The target is an (S)-ureidoglycine aminohydrolase cupin domain-containing protein from Actinomycetota.

Target sequence: MSHPPVVASTWQSLFDRLEDWGLKPGADSGTPMTRGCVLKTWQNVETGLWECTPGGWTVEDRPDEESVIILAGRARVTDADGTVNVISEGSTVVFPRGWYGRWDVEETIVKYYVSIR

Starting nanobody, numbered sequentially along the chain: EVQLVESGGGLVQAGESLRLSCAASGSFFSASYAGWYRQPPGKQREGVAAIDEKYYTGYAESVKGRFAISKANAKNTVYLQMNSLRPEDTAVYYCKVRLGDTSYWGQGTQVTVSS

In silico complex, binder last:
Amino acid sequence: MSHPPVVASTWQSLFDRLEDWGLKPGADSGTPMTRGCVLKTWQNVETGLWECTPGGWTVEDRPDEESVIILAGRARVTDADGTVNVISEGSTVVFPRGWYGRWDVEETIVKYYVSIR
Amino acid sequence: EVQLVESGGGLVQAGESLRLSCAASGSFFSASYAGWYRQPPGKQREGVAAIDEKYYTGYAESVKGRFAISKANAKNTVYLQMNSLRPEDTAVYYCKVRLGDTSYWGQGTQVTVSS
Repeated sequence: MSHPPVVASTWQSLFDRLEDWGLKPGADSGTPMTRGCVLKTWQNVETGLWECTPGGWTVEDRPDEESVIILAGRARVTDADGTVNVISEGSTVVFPRGWYGRWDVEETIVKYYVSIR
Repeated sequence: EVQLVESGGGLVQAGESLRLSCAASGSFFSASYAGWYRQPPGKQREGVAAIDEKYYTGYAESVKGRFAISKANAKNTVYLQMNSLRPEDTAVYYCKVRLGDTSYWGQGTQVTVSS
């Protein structure tokens, strides 16, 4: 039996599917709140949408490879060497496994992600 | 397949402490999220505290410095220590665990703080 593709005509149409994923653990700035929607999982891969309100946190030894396109909002991503990348609607980012850095969300972020553990 | 059983709620006076417990059937140490929510009378449910698999924690602004979340993976239990309770903390408190794409909720435990 074949499985149909997962289709959303616009990413905004998925807002009704966003579920409360809770407070962002490890936040050291603000009180970021997250919502999420898993679109598909298979083996060690997950893809979906993630929303996060303003706040900041450190990332230590990232457990997955993550490919991202930013659909809305604005954030600063700071690498371990202090290099800052500003990301906003249209930005594409790949976070490698083992990455050390930080996120600072300035305007509520919405991202489409593919996570590979 | 995961069941959550909350305990430790009750009636206390302002300034007192309570410790809530949430025991999980099965293991949740691999969970990406475990935490506590509350629903005050006549209000929407709100997040209170969260803890991840690396023991990093997060708190709502209204409870920072007063509440502490912790977990004991060997006991499959998450805790909420609530100190310096205020009447505004009166709510039904819920435990939540997210495993993969599935969330599990406890039944809730009432906390009532009288002035």

Every structure and outcome here is a computed prediction of the interface, and none comes from a laboratory measurement.

Problem: What does G58A, in the binder's CDR2, do to the starting design?

Solution: It is predicted to strengthen binding. The glycine only grazes the target stretch from L23 to G26, whereas alanine rests against L23. Its methyl group probably fills a small gap beside that hydrophobic side chain. This design becomes the baseline.

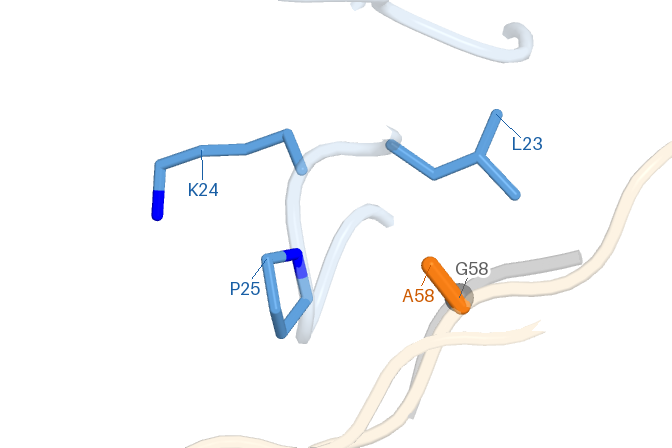
G58A near target L23, K24 and P25, with the old side chain gray, the new one orange and target residues blue. These views use one predicted model apiece and draw its polar contacts as dashes; the text goes by what most predictions agree on, which may be fewer bonds.

Problem: How does the baseline respond to Y56D in CDR2?

Solution: Predicted binding is essentially unchanged. Aspartate keeps the tyrosine's contact with target P25 and G26 but gives up its hydrogen bond to target E60. Elsewhere, binder K54 loses its bond to the E60 backbone, while binder Y33 gains contact with target W21. These changes may offset each other. The baseline keeps Y56.

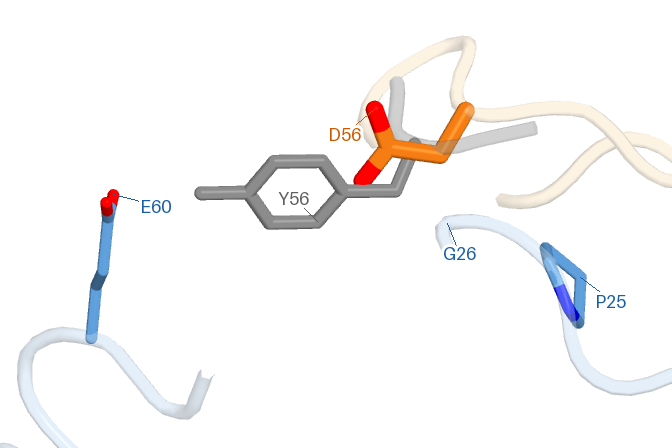
Y56D with target P25, G26 and E60.

Problem: What happens when R98W and D101Y are made together in CDR3?

Solution: The pair is predicted to weaken binding sharply. In the baseline, R98 lies against target W21, and D101 against target V38 and T41. With two aromatic replacements, the binder has no reliable placement on the target, so the new contacts are unknown. This design cannot separate the two mutations, and neither is kept.

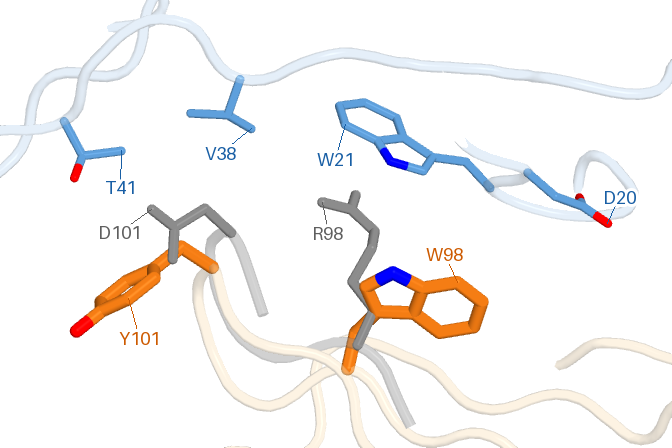
R98W and D101Y laid onto the baseline's pose, with target D20, W21, V38 and T41.

Problem: What follows from combining I51Y in CDR2 with R98V in CDR3?

Solution: The combination is predicted to weaken binding greatly. I51 only brushes target P25, while R98 leans on target W21. One position grows and the other shrinks and loses its charge, but the binding geometry becomes too uncertain to show which matters. The baseline stands.

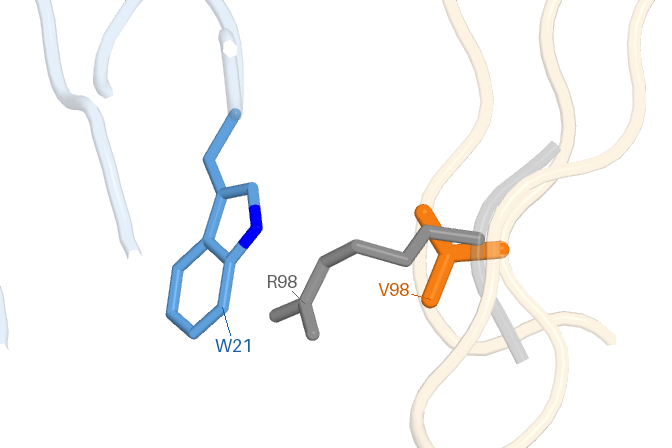
R98V laid onto the baseline's pose, with target W21.

Problem: What is the effect of A50Y in CDR2?

Solution: This mutation is predicted to weaken binding severely. A50 makes only glancing contact with target L23 and P25, and the tyrosine design finds no dependable position on the target. The ring probably needs more room than exists here: a light contact does not necessarily mean an empty pocket. Alanine stays.

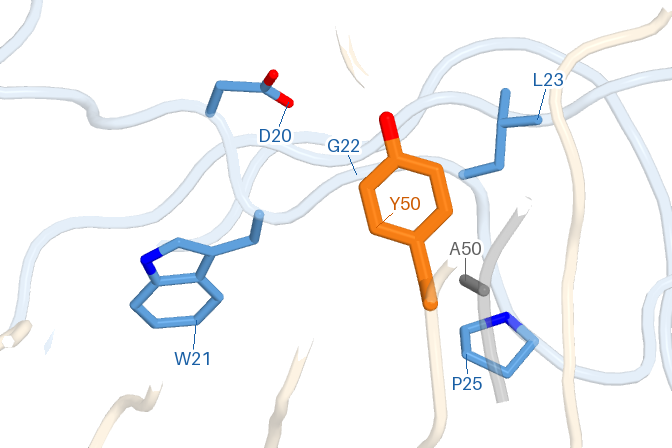
A50Y with target D20, W21, G22, L23 and P25.

Problem: How does A58M, in CDR2, compare with the baseline?

Solution: Methionine is predicted to weaken binding by a wide margin. Alanine sits against target L23, but with the longer side chain the complex cannot be modelled with confidence. Together with the glycine result, this suggests a space that takes a methyl group and little more. A58 is retained.

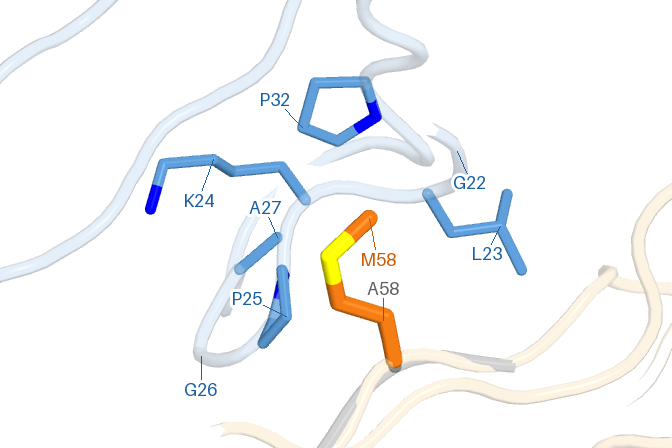
A58M laid onto the baseline's pose, with target G22 through A27 and P32.

Problem: What does the CDR3 mutation R98W do by itself?

Solution: On its own, it is predicted to weaken binding drastically. Arginine lies along target W21, and tryptophan leaves no trustworthy arrangement of the two proteins. R98W is therefore enough to cause a loss like that of the earlier pair, although the effect of D101Y remains unknown. The baseline is unchanged.

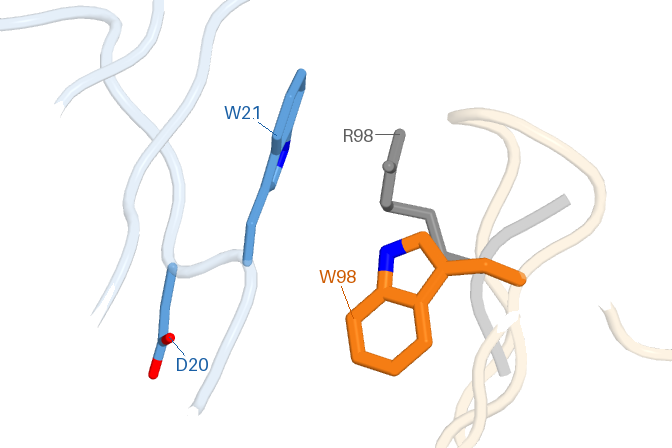
R98W laid onto the baseline's pose, with target D20 and W21.

Problem: How does R98T, at the same CDR3 position, fare?

Solution: Threonine is predicted to weaken binding heavily, and again the binder cannot be placed reliably. Since both a large and a small replacement fare badly, bulk alone is an unlikely explanation. Arginine's long, flexible, positively charged side chain may particularly suit the aromatic ring of target W21. R98 stays.

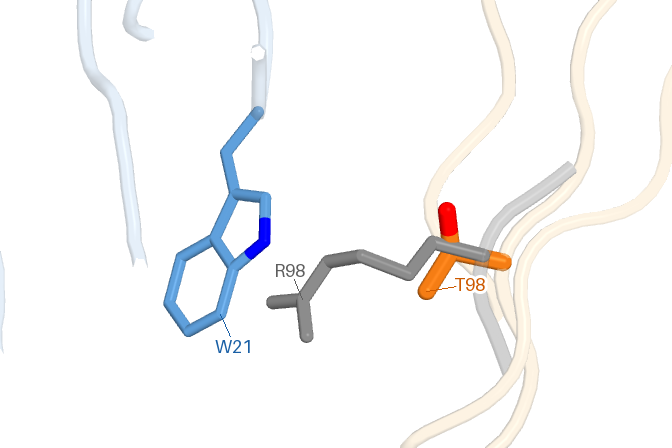
R98T laid onto the baseline's pose, with target W21.

Problem: What comes of Y33W in CDR1?

Solution: The mutation is predicted to strengthen binding. In the baseline, the tyrosine has no consistent contact with the target. Tryptophan nestles against target W21, G22 and P25 and hydrogen-bonds to the backbone of W21 and L23. Its broader ring seems to fit this stretch well enough to outweigh a lost hydrogen bond between binder K64 and target T31. W33 joins A58 in the baseline.

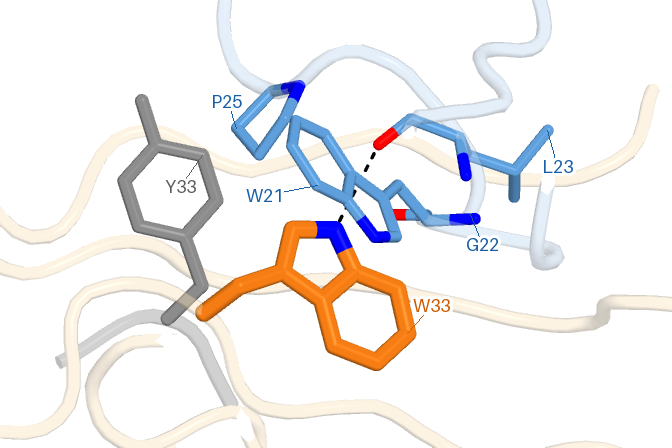
Y33W with target W21, G22, L23 and P25.

Problem: What does D52E, in CDR2, do to this baseline?

Solution: It is predicted to weaken binding dramatically. D52 touches target P25, while the glutamate design yields no credible model of the complex. The charge is the same and the side chain is just one methylene longer, so length or shape is the likely issue. Aspartate is kept.

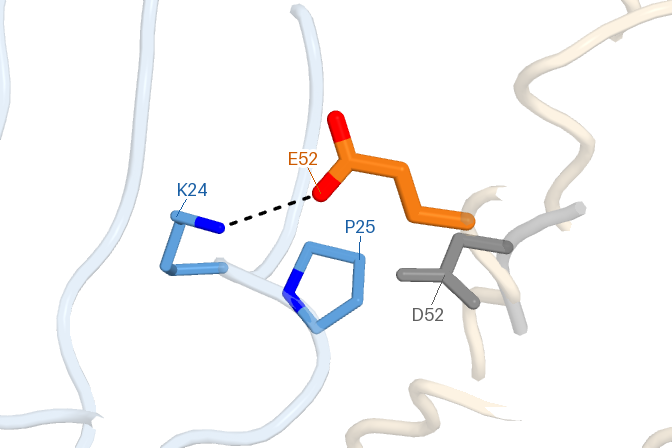
D52E with target K24 and P25.

Problem: What results from pairing A50M and K54Y in CDR2?

Solution: Together they are predicted to weaken binding very substantially. In the baseline, A50 meets target L23, and K54 hydrogen-bonds to the backbone of target E60 and D61. The new design's placement is unresolved. Crowding at position 50, loss of the lysine's bonds, or both could be responsible. Neither mutation is carried forward.

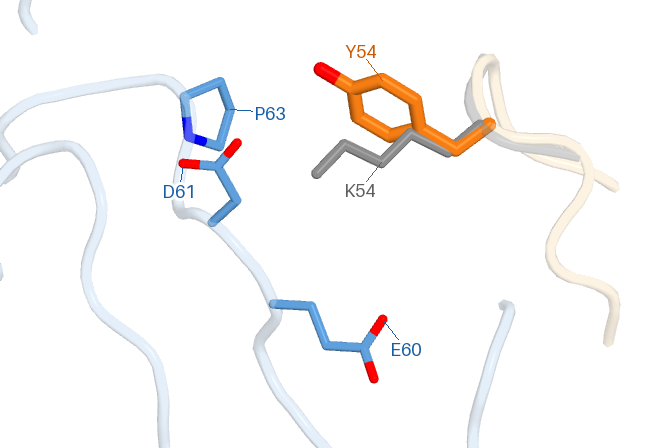
K54Y laid onto the baseline's pose, with target E60, D61 and P63.

Problem: How do W33L in CDR1 and D101M in CDR3 perform together?

Solution: This design is predicted to weaken binding sharply. Leucine still reaches target W21 and P25, but loses the contact with G22 and the backbone hydrogen bonds that tryptophan makes. Methionine keeps the aspartate's contact with target V38 and adds T41. The losses at position 33 are a plausible cause, though the mutations are not separated. The baseline holds.

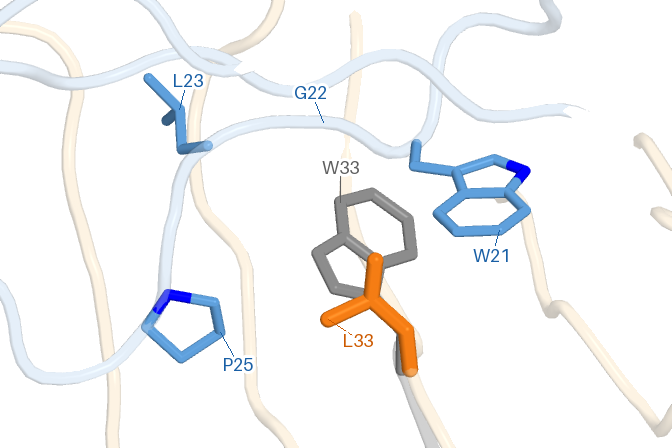
W33L with target W21, G22, L23 and P25.

Problem: What happens with K54Y in CDR2 alongside T102I in CDR3?

Solution: The pair is predicted to weaken binding. Tyrosine trades the lysine's hydrogen bonds to the backbone of target E60 and D61 for contact with target P63. Position 102 has no lasting target contact as either residue. Lysine may suit this acidic patch better, but an indirect effect of T102I cannot be excluded. Both mutations are dropped.

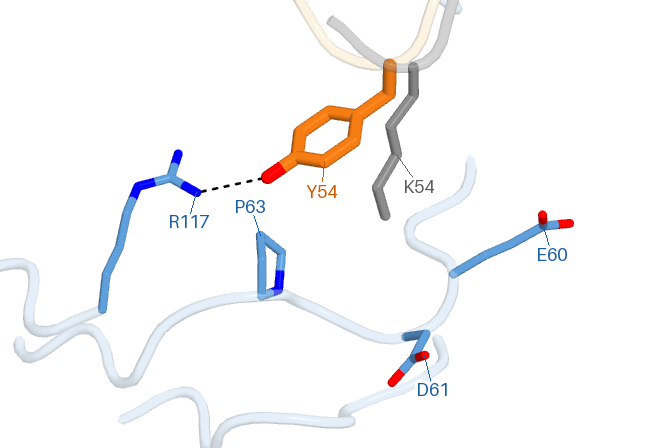
K54Y with target E60, D61, P63 and R117.

Problem: What is the outcome of R98V alone in CDR3?

Solution: Valine is predicted to weaken binding greatly. Without the arginine that rests on target W21, the binder again lacks a well-defined position, and this time I51Y plays no part. Aromatic, small polar and small hydrophobic replacements all give the same result, which points to a specific need for arginine's reach or charge. The baseline keeps R98.

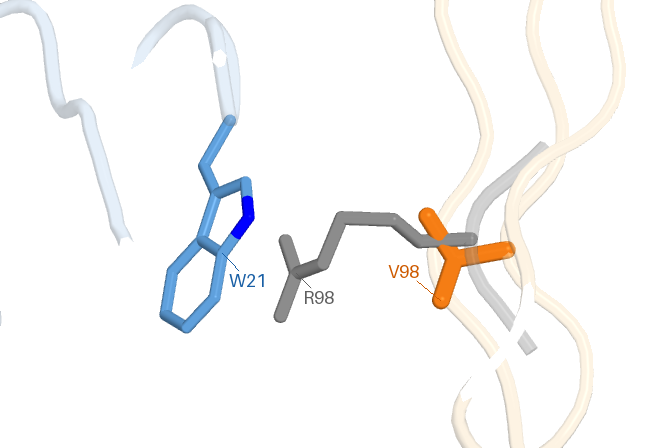
R98V laid onto the baseline's pose, with target W21.

Problem: What do S32K in CDR1 and Y55G in CDR2 do in combination?

Solution: They are predicted to strengthen binding. Serine has no regular contact with the target, whereas the longer, positive lysine forms a salt bridge with target E46. Position 55 makes no stable contact before or after. The salt bridge is the visible gain, but glycine could also help by changing how the loop bends. Both mutations enter the baseline.

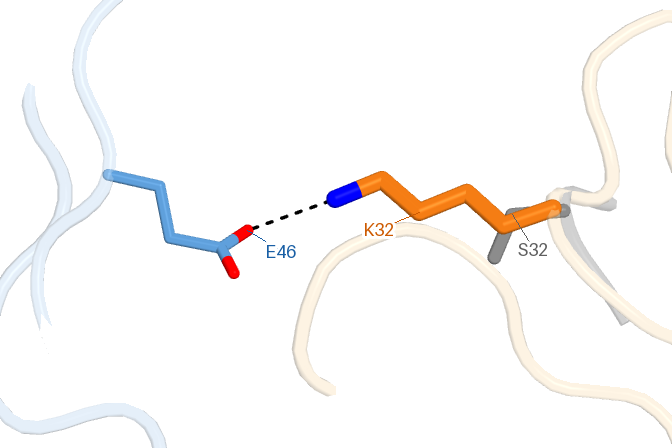
S32K with target E46.

Problem: How does the design respond to D52W in CDR2?

Solution: Tryptophan is predicted to weaken binding severely. Aspartate sits against target P25, and its replacement leaves the geometry of the complex in doubt. Aromatic rings often stack well on proline, but both larger residues tried here fare badly, suggesting a tight space. D52 remains.

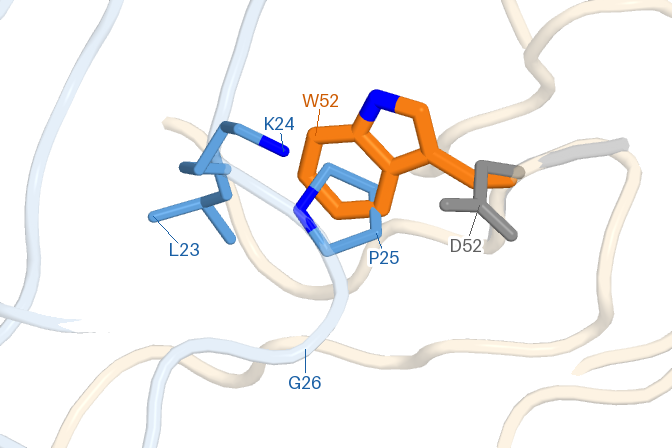
D52W laid onto the baseline's pose, with target L23, K24, P25 and G26.

Problem: What is the effect of G100S with D101A in CDR3?

Solution: The two mutations are predicted to strengthen binding. Glycine has no persistent target contact, while serine hydrogen-bonds to target E46. Alanine preserves the contact with target V38 and removes a charge beside that hydrophobic residue. Either change, or both, could account for the gain. This design becomes the baseline.

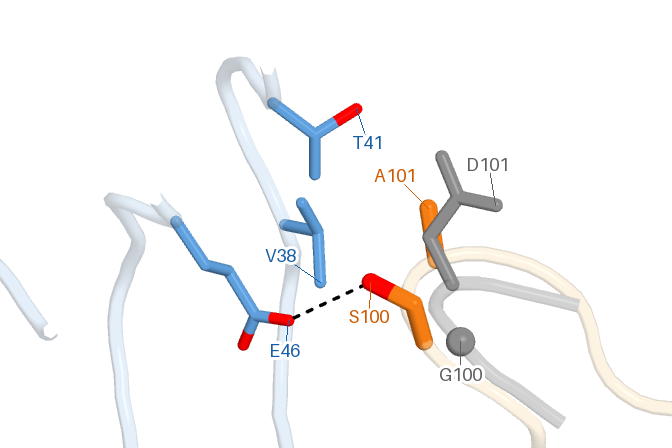
G100S and D101A with target V38, T41 and E46.

That last design is the best overall. It carries S32K, Y33W, Y55G, G58A, G100S and D101A, has a confidently modelled interface, and is predicted to bind much more strongly than the starting nanobody.

Final sequence: EVQLVESGGGLVQAGESLRLSCAASGSFFSAKWAGWYRQPPGKQREGVAAIDEKGYTAYAESVKGRFAISKANAKNTVYLQMNSLRPEDTAVYYCKVRLSATSYWGQGTQVTVSS

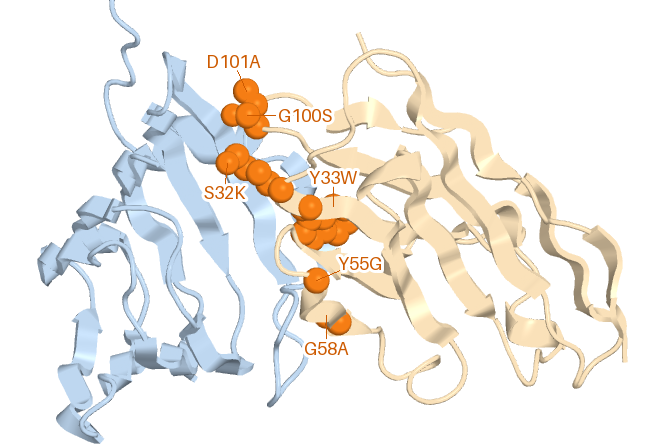
The final complex, with the target pale blue, the binder pale orange and the side chains that differ from the start as orange spheres.

The predictions favor a binder that fits closely around target D20 through G26. They prefer tryptophan at binder position 33, for ring contact and backbone hydrogen bonds, and arginine at 98, against target W21. Small residues suit the space near target L23 and P25: alanine at binder 50 and 58, and aspartate at 52. Binder Y37 and K96 hydrogen-bond to target D20, and binder T57 pairs backbone to backbone with target G26, although these three positions are never varied.

Around this core, the favored design offers hydrogen-bond donors to acidic sites, with binder K54 at the backbone of target E60 and D61 and binder S100 at target E46. Binder A101 meets target V38, and position 56 accepts tyrosine or aspartate. Binder K32 is less certain: in the final model it no longer bridges to target E46 and lies near the like charge of target R117, which forms a salt bridge with binder E53.

Above all, the predictions argue against enlarging binder positions 50, 52 and 58 or replacing R98. More tentatively, since the evidence comes from paired mutations, they also argue against giving up W33 or K54.